# Designing a nanobody against a YdhR family protein

The site on this YdhR family protein from Paracoccaceae poses a mixed chemical problem. Across helix, loop and strand, a binder must cover nonpolar side chains while accommodating the charged residues and polar backbone between them.

Target sequence: MIRPAFLLPRPLGGLALVEALFRRPDTPAPDGSTRGWGERISSAVAKLLMRGIAAGYSAKSDPPQGPQGGPVMLHITFRYTDLPERFRREMDEAAPFLSHVPGLISKLWAEDGAGQAAGNYLFDCRRNARMYLDEIFARGPGADPRILDVSIRILDVLTGPSRMTRALP

Starting nanobody (VHH): EVQLVESGGGLVQAGGSLGLSCSASGLTRPAYMSGWYRQAPGKQREFVARIVGKSYTVYADTVKGRFTISRDNAKNTVYLQMNSLKPEDTAVYYCSSLGFDSPSYWGQGTLVTVSS

Here is the predicted structure of the unmutated complex.
Amino acid sequence: MIRPAFLLPRPLGGLALVEALFRRPDTPAPDGSTRGWGERISSAVAKLLMRGIAAGYSAKSDPPQGPQGGPVMLHITFRYTDLPERFRREMDEAAPFLSHVPGLISKLWAEDGAGQAAGNYLFDCRRNARMYLDEIFARGPGADPRILDVSIRILDVLTGPSRMTRALP
Amino acid sequence: EVQLVESGGGLVQAGGSLGLSCSASGLTRPAYMSGWYRQAPGKQREFVARIVGKSYTVYADTVKGRFTISRDNAKNTVYLQMNSLKPEDTAVYYCSSLGFDSPSYWGQGTLVTVSS
Repeated sequence: MIRPAFLLPRPLGGLALVEALFRRPDTPAPDGSTRGWGERISSAVAKLLMRGIAAGYSAKSDPPQGPQGGPVMLHITFRYTDLPERFRREMDEAAPFLSHVPGLISKLWAEDGAGQAAGNYLFDCRRNARMYLDEIFARGPGADPRILDVSIRILDVLTGPSRMTRALP
Repeated sequence: EVQLVESGGGLVQAGGSLGLSCSASGLTRPAYMSGWYRQAPGKQREFVARIVGKSYTVYADTVKGRFTISRDNAKNTVYLQMNSLKPEDTAVYYCSSLGFDSPSYWGQGTLVTVSS
């Protein structure tokens, strides 16, 4: 009899999260090289969730109103100097963990196949976007010397037009 | 208007040390990311070091262990301490600064020459 776990693919599962929680950040690879930003993102997300659990973070029910409390778009662009396959592996490794970032509503991941990458993140508020930058991006791509020419913008979301075009719930 | 000015460049013998600084004016809050790049004549600009968020530092492999980046947010100044300099470190050194709501800013560069 085949167990049910083989029939249902899972998002980031409990074992992967447990491994991320016990992984020490910034641990050098066995050969002395710097670990990739995908691994660093995994560790950073686990740390942030541990702090959020201890602080009693709860799910958002309604978006805040006003410039400082409303949803924001975080737009990040950068170049990468690594091989395309390795870069894509970094993204694939990081994506399941980014789904657990507090306040992240959605993210579009984009690249041109020639060393330019972009991410458009929808966050429920500016504070959570800044927390992501300080606690996760800084430890992931920000700490990887193969990531260059970083550009960051945080823009207030125009909620009316965005809802009309189905970019907000 | 944000302006970045590098200083501290000059001529130094191989094995010597040199400290660079990058003063920013017009910033209303500390930069999220600050860094140093260098460009030797006839070569592409290359990454040297950056400091991200509160205190995460990153170095190119060619300078790791010899160079140290630091930041003084009260003075809006970023530093690059360069030790054990080699002739290959000869370049124009540029600082850069990036905030959350602004484009990247670049300094005009300071020349570092390392003689053999």

Numbering is sequential along each chain and follows no antibody scheme. All structures and binding effects here are computed predictions; none has been measured.

In the starting model, the binder's Tyr32, Leu98 and Phe100 cover a nonpolar patch around target Leu133 and Ile152. In CDR2, Arg50 hydrogen-bonds to the target backbone between Pro141 and Ile147, while Val52, Tyr56 and Val58 rest nearby. Each mutant is made from, and compared with, the best design so far, called the parent sequence.

## CDR2 at the helix, CDR3 at the strand

Consider Y56W with D101E. Relative to the parent sequence, predicted affinity is about the same. Trp56 keeps tyrosine's contact with target Ala138 and Arg139 and reaches Asp26, but loses the hydrogen bond to Arg139. Glu101 forms a salt bridge with target Arg126, which the shorter aspartate only grazes. Gains and losses may cancel, and neither substitution is kept.

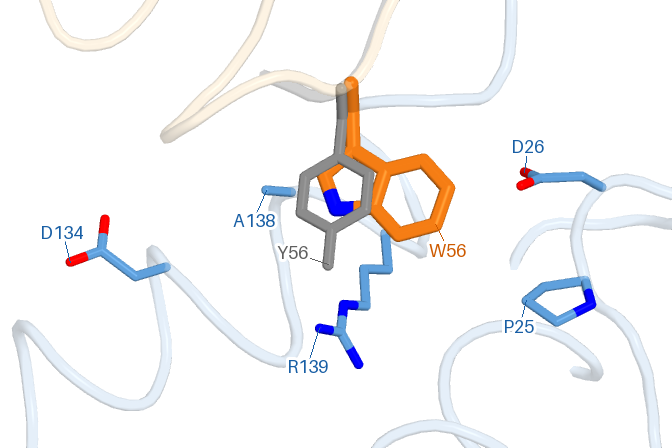
Y56W near target Asp26, Ala138 and Arg139, with the old side chain gray, the new one orange and target residues blue. Dashes in these pictures mark polar contacts in a single prediction; the text follows the consensus of the predictions, so the two can differ.

Carrying L98R, the binder is predicted to be impaired in binding. Leu98 lies against target Val150, Ser151 and Ile152, whereas the mutant cannot be placed reliably. A long, charged side chain probably suits this largely nonpolar stretch poorly, and leucine stays.

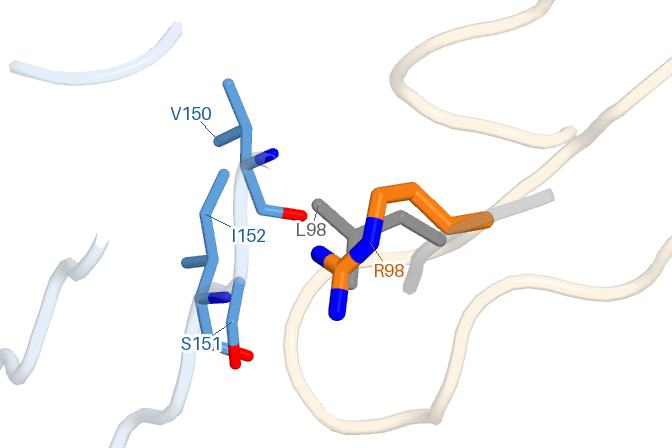
L98R beside target Val150, Ser151 and Ile152.

The model suggests that K54R with F100I leaves affinity higher than before. Ile100 retains phenylalanine's contacts with target Arg130, Leu133 and Ile154 and adds Ile152, while binder position 54 remains peripheral. Elsewhere, binder Arg29 no longer sits close to the like charge of target Arg130, though binder Val58 loses target Pro145. A better fit of the branched isoleucine is plausible, but neither substitution is tested alone. Both enter the parent sequence.

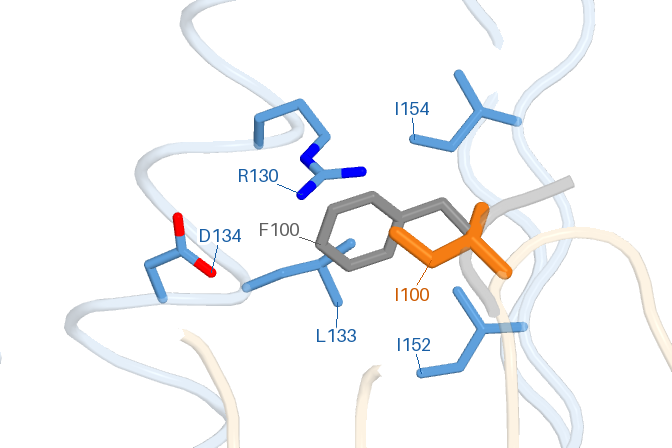
F100I among target Arg130, Leu133, Ile152 and Ile154.

## The nonpolar patch and the neighboring loop

As a variant of the parent sequence, Y32I with V58I is predicted to be a far weaker binder. Tyr32 normally touches target Leu133, Phe137 and Ile152 and hydrogen-bonds to the Leu133 backbone, while Val58 meets target Ala143. Isoleucine at 32 lacks both ring and hydroxyl, a possible cause, but the mutant has no dependable bound structure and V58I may contribute. Both are dropped.

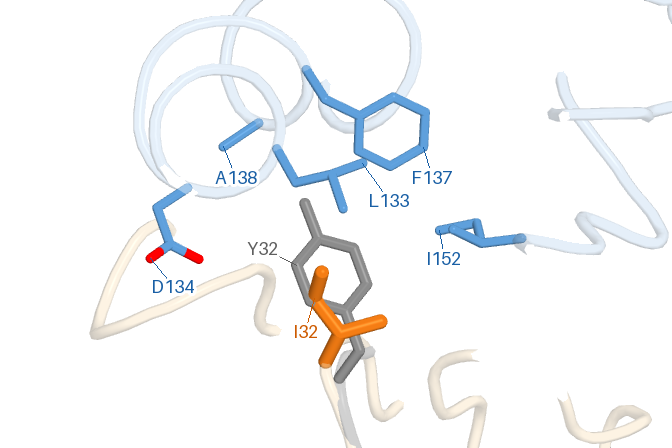
Y32I near target Leu133, Phe137 and Ile152.

By the model's reckoning, the V58T, I100V and D101A mutant is a weaker binder than the parent sequence. Thr58 gains a hydrogen bond to the backbone of target Ala143 and contact with Pro145, but the shorter Val100 loses target Ile152. Ala101 gives up aspartate's hydrogen bonds to the target backbone at Ile152 and Ile154, and binder Arg29 again approaches target Arg130. The losses along the strand seem to outweigh the gain, and the parent stands.

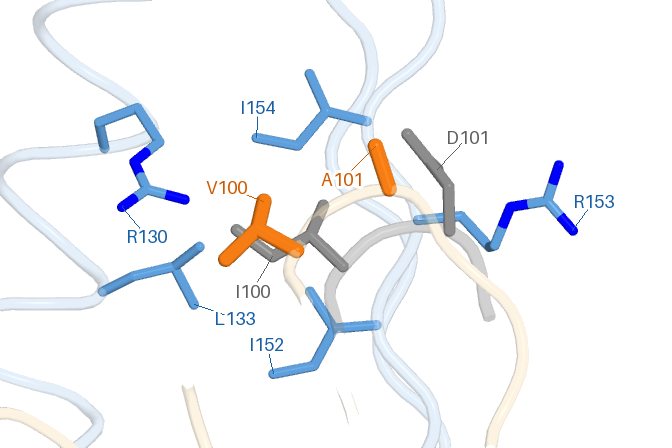
I100V and D101A beside target Leu133, Ile152, Arg153 and Ile154.

Consider Y32I, R50Y and R54H together. Predicted affinity is sharply lowered, and no convincing complex emerges. Besides the contacts of Tyr32, the mutant gives up the arginine that hydrogen-bonds to the backbone of target Gly142 and Ile147. Binder Arg54 only brushes target Asp134, so positions 32 and 50 are the likelier causes. None is retained.

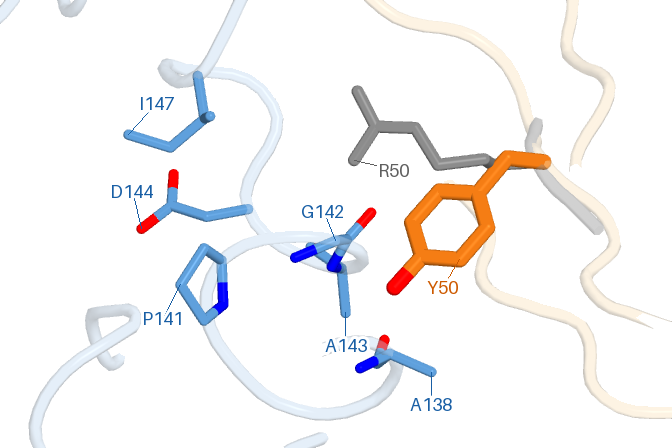
R50Y laid onto the earlier design's pose, near target Pro141, Gly142, Asp144 and Ile147.

Carrying Y32F, R50Q and S104G, the binder is greatly impaired in computed binding. Phenylalanine keeps the ring but not the hydroxyl, glutamine is shorter than arginine and neutral, and glycine replaces a serine that hydrogen-bonds to target Val150. Each could cost hydrogen bonding to the target backbone, although the mutant's placement is too uncertain to confirm this. It is set aside.

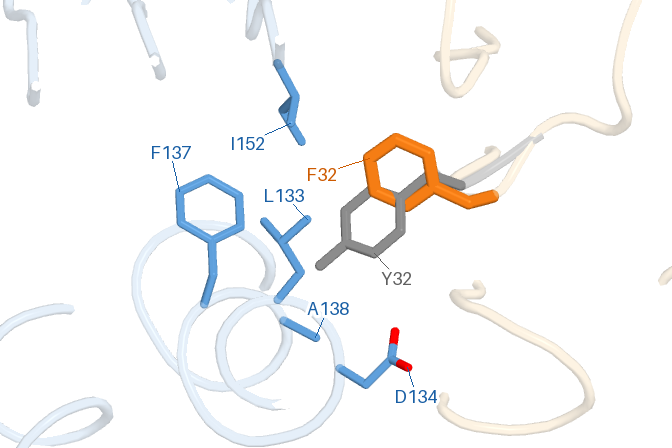
Y32F laid onto the earlier design's pose, near target Leu133, Phe137 and Ile152.

The model suggests that M33G, R50Y and Y56W leave affinity far lower than before. No reliable binding mode is found, and the parent is unchanged. Binder Met33 only skims target Phe137 and Gly142, and Trp56 appears tolerated in the earlier mutant. Suspicion therefore falls on losing Arg50, though glycine at 33 could also loosen CDR1.

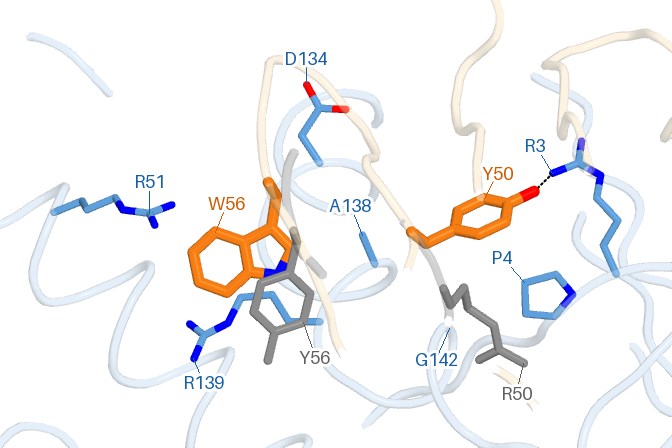
R50Y and Y56W, shown with target residues including Ala138, Arg139 and Gly142.

The Y32V, V52Y and I100V mutant is expected to be a much weaker binder than the parent sequence. It shrinks the binder's side chains over target Leu133 and Ile152, and puts a bulky ring where Val52 meets target Ala138. Gaps or crowding could each be responsible, but there is no trustworthy structure to distinguish them. The mutant is discarded.

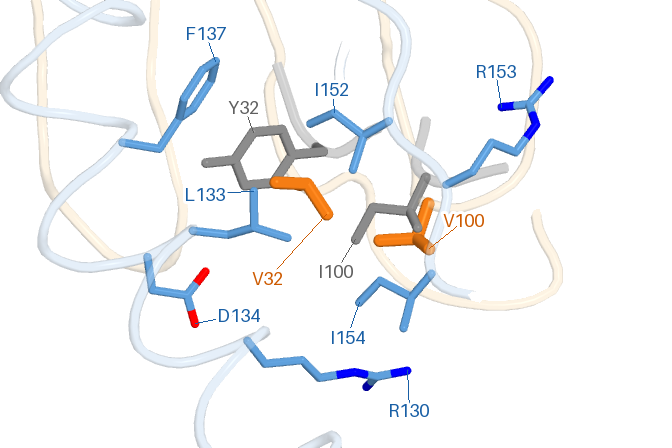
I100V and Y32V with target Leu133, Phe137, Ile152 and Ile154.

By the model's reckoning, R50N with L98F binds far more weakly than the parent sequence. Its position on the target is unresolved. Asparagine is probably too short to bridge target Gly142 and Ile147 as arginine does, and a rigid ring at binder position 98 may fit the strand less well. Neither is carried forward.

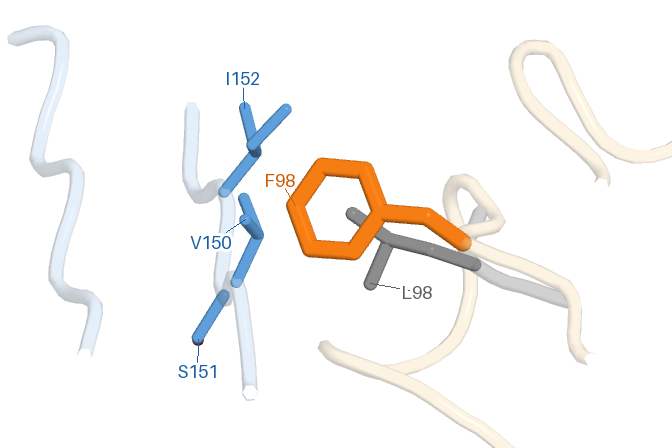
L98F laid onto the earlier design's pose, beside target Val150, Ser151 and Ile152.

Consider Y32F, R54I and L98R. Modelled affinity falls steeply, again without a credible complex. L98R is already unfavorable alone in the starting design, and removing the hydroxyl of Tyr32 may compound that. The share of R54I is unknown, and the parent remains.

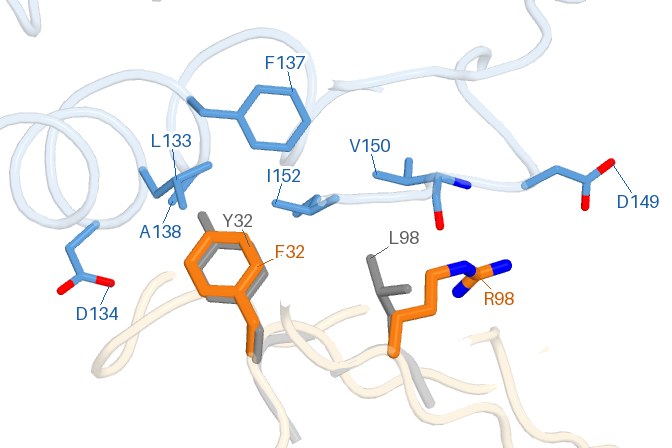
Y32F and L98R with target Leu133, Phe137, Val150 and Ile152.

## The helix end and loop facing CDR2

Carrying Y56I, the binder is greatly improved in predicted binding. Ile56 preserves tyrosine's contacts with target Ala138 and Arg139 and adds Ala143. Binder Phe47 and Val58 also regain target Leu148 and Pro145, respectively. A compact, branched side chain probably nestles against the small alanines better than a broad ring, letting this whole face settle. The gain belongs to this single substitution, which joins the parent sequence.

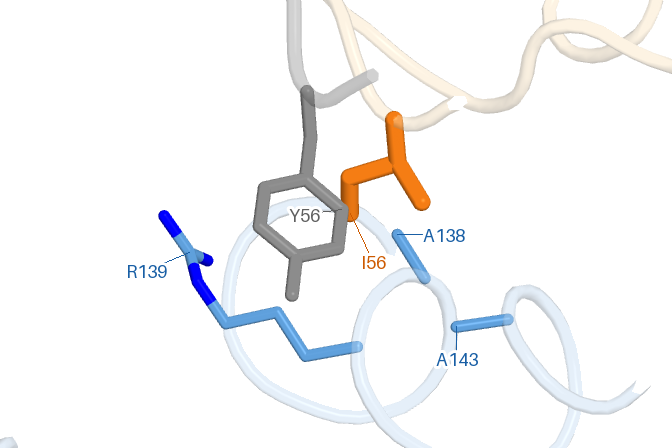
Y56I beside target Ala138, Arg139 and Ala143.

The model suggests that M33F, R50E and L98M leave affinity much lower than before. In the parent, Arg50 hydrogen-bonds to the backbone of target Gly142, Asp144 and Ile147, while Met33 and Leu98 both meet target Val150. Glutamate cannot donate hydrogen bonds to backbone carbonyls and may be repelled by them. The mutant has no settled placement, so the other substitutions cannot be cleared, and all are dropped.

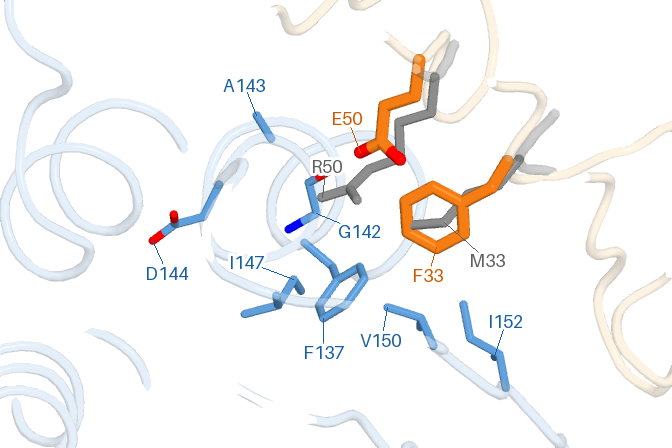
R50E and M33F with target Gly142, Asp144, Ile147 and Val150.

## The strand edge and the rim

As a variant of the parent sequence, R54N with D101N and S102E is predicted to be a stronger binder. Asn101 keeps the hydrogen bonds to the backbone of target Ile152 and Ile154, loses the salt bridge to Arg126, and leans on Arg153 instead of Ile154. Binder position 54 has no lasting contact before or after, and position 102 merely shifts from grazing target Ile152 to grazing Arg153. These contacts do not clearly explain the gain. All three substitutions are carried forward.

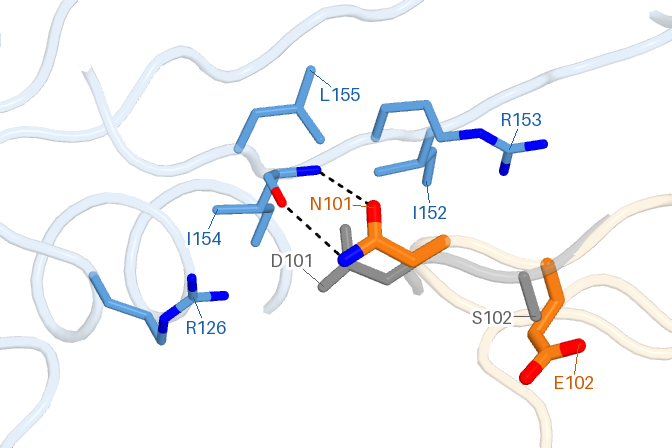
D101N and S102E near target Arg126, Ile152, Arg153 and Ile154.

By the model's reckoning, Y59I with L98N is about as good a binder as the parent sequence. Either residue at binder position 59 hardly reaches target Pro145. Asn98 trades leucine's contact with the target strand for a hydrogen bond to the Val150 backbone, which may compensate. Position 98 thus need not be nonpolar, but neither substitution is adopted.

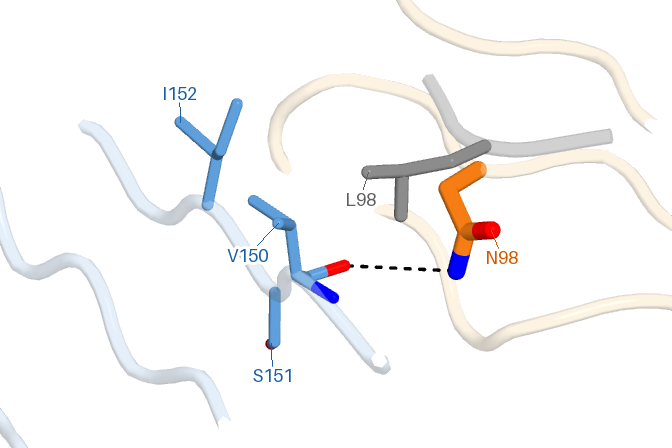
L98N beside target Val150, Ser151 and Ile152.

Consider A31P, G53H and P103G. Predicted affinity is neither clearly raised nor lowered. His53 gains contact and a hydrogen bond with target Asp134, while binder position 31 stays out of steady contact and 103 still just reaches target Arg153. The new bond may only repay the cost of displacing water. The parent sequence is retained.

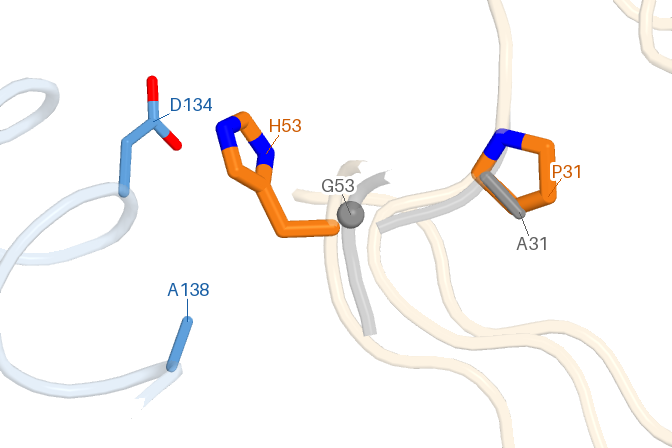
G53H and A31P with target Asp134 and Ala138.

## The whole interface

The best design overall carries K54N, Y56I, F100I, D101N and S102E. It is predicted to bind far better than the start, with a confidently modelled interface.

Final sequence: EVQLVESGGGLVQAGGSLGLSCSASGLTRPAYMSGWYRQAPGKQREFVARIVGNSITVYADTVKGRFTISRDNAKNTVYLQMNSLKPEDTAVYYCSSLGINEPSYWGQGTLVTVSS

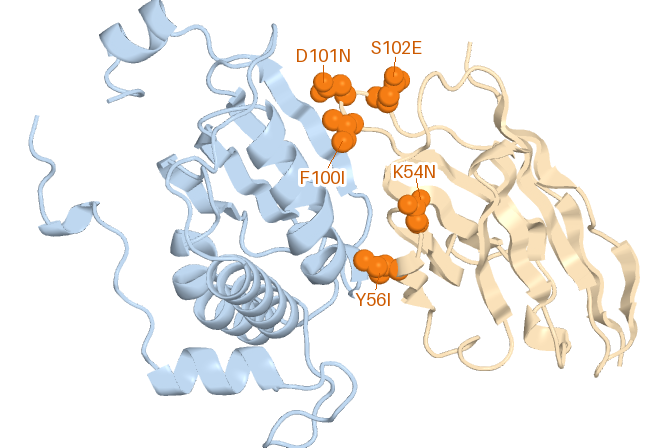
The final complex, with the target pale blue, the binder pale orange and side chains that differ from the start as orange spheres.

The predictions favor a binder that combines close nonpolar fit with hydrogen bonds to the target's backbone. Binder Tyr32 supplies a ring and hydroxyl at target Leu133 and Phe137, and binder Arg50 supplies a long hydrogen-bond donor for the loop. Every mutant that replaces either fares far worse in the model, although neither is replaced alone.

Isoleucine at binder position 56, against target Ala138 and Ala143, is the best-supported choice. Isoleucine at 100 and a hydrogen-bonding residue such as asparagine at 101 are favored along the strand, on the evidence of combined substitutions. Position 98 appears to accept leucine or asparagine.

The predictions argue against arginine at binder position 98, against trimming 100 and 101 together, and against assuming that another polar contact at the rim will help. Binder Arg29 sits near target Arg130 in the final model, a possible repulsion that no substitution here tests directly.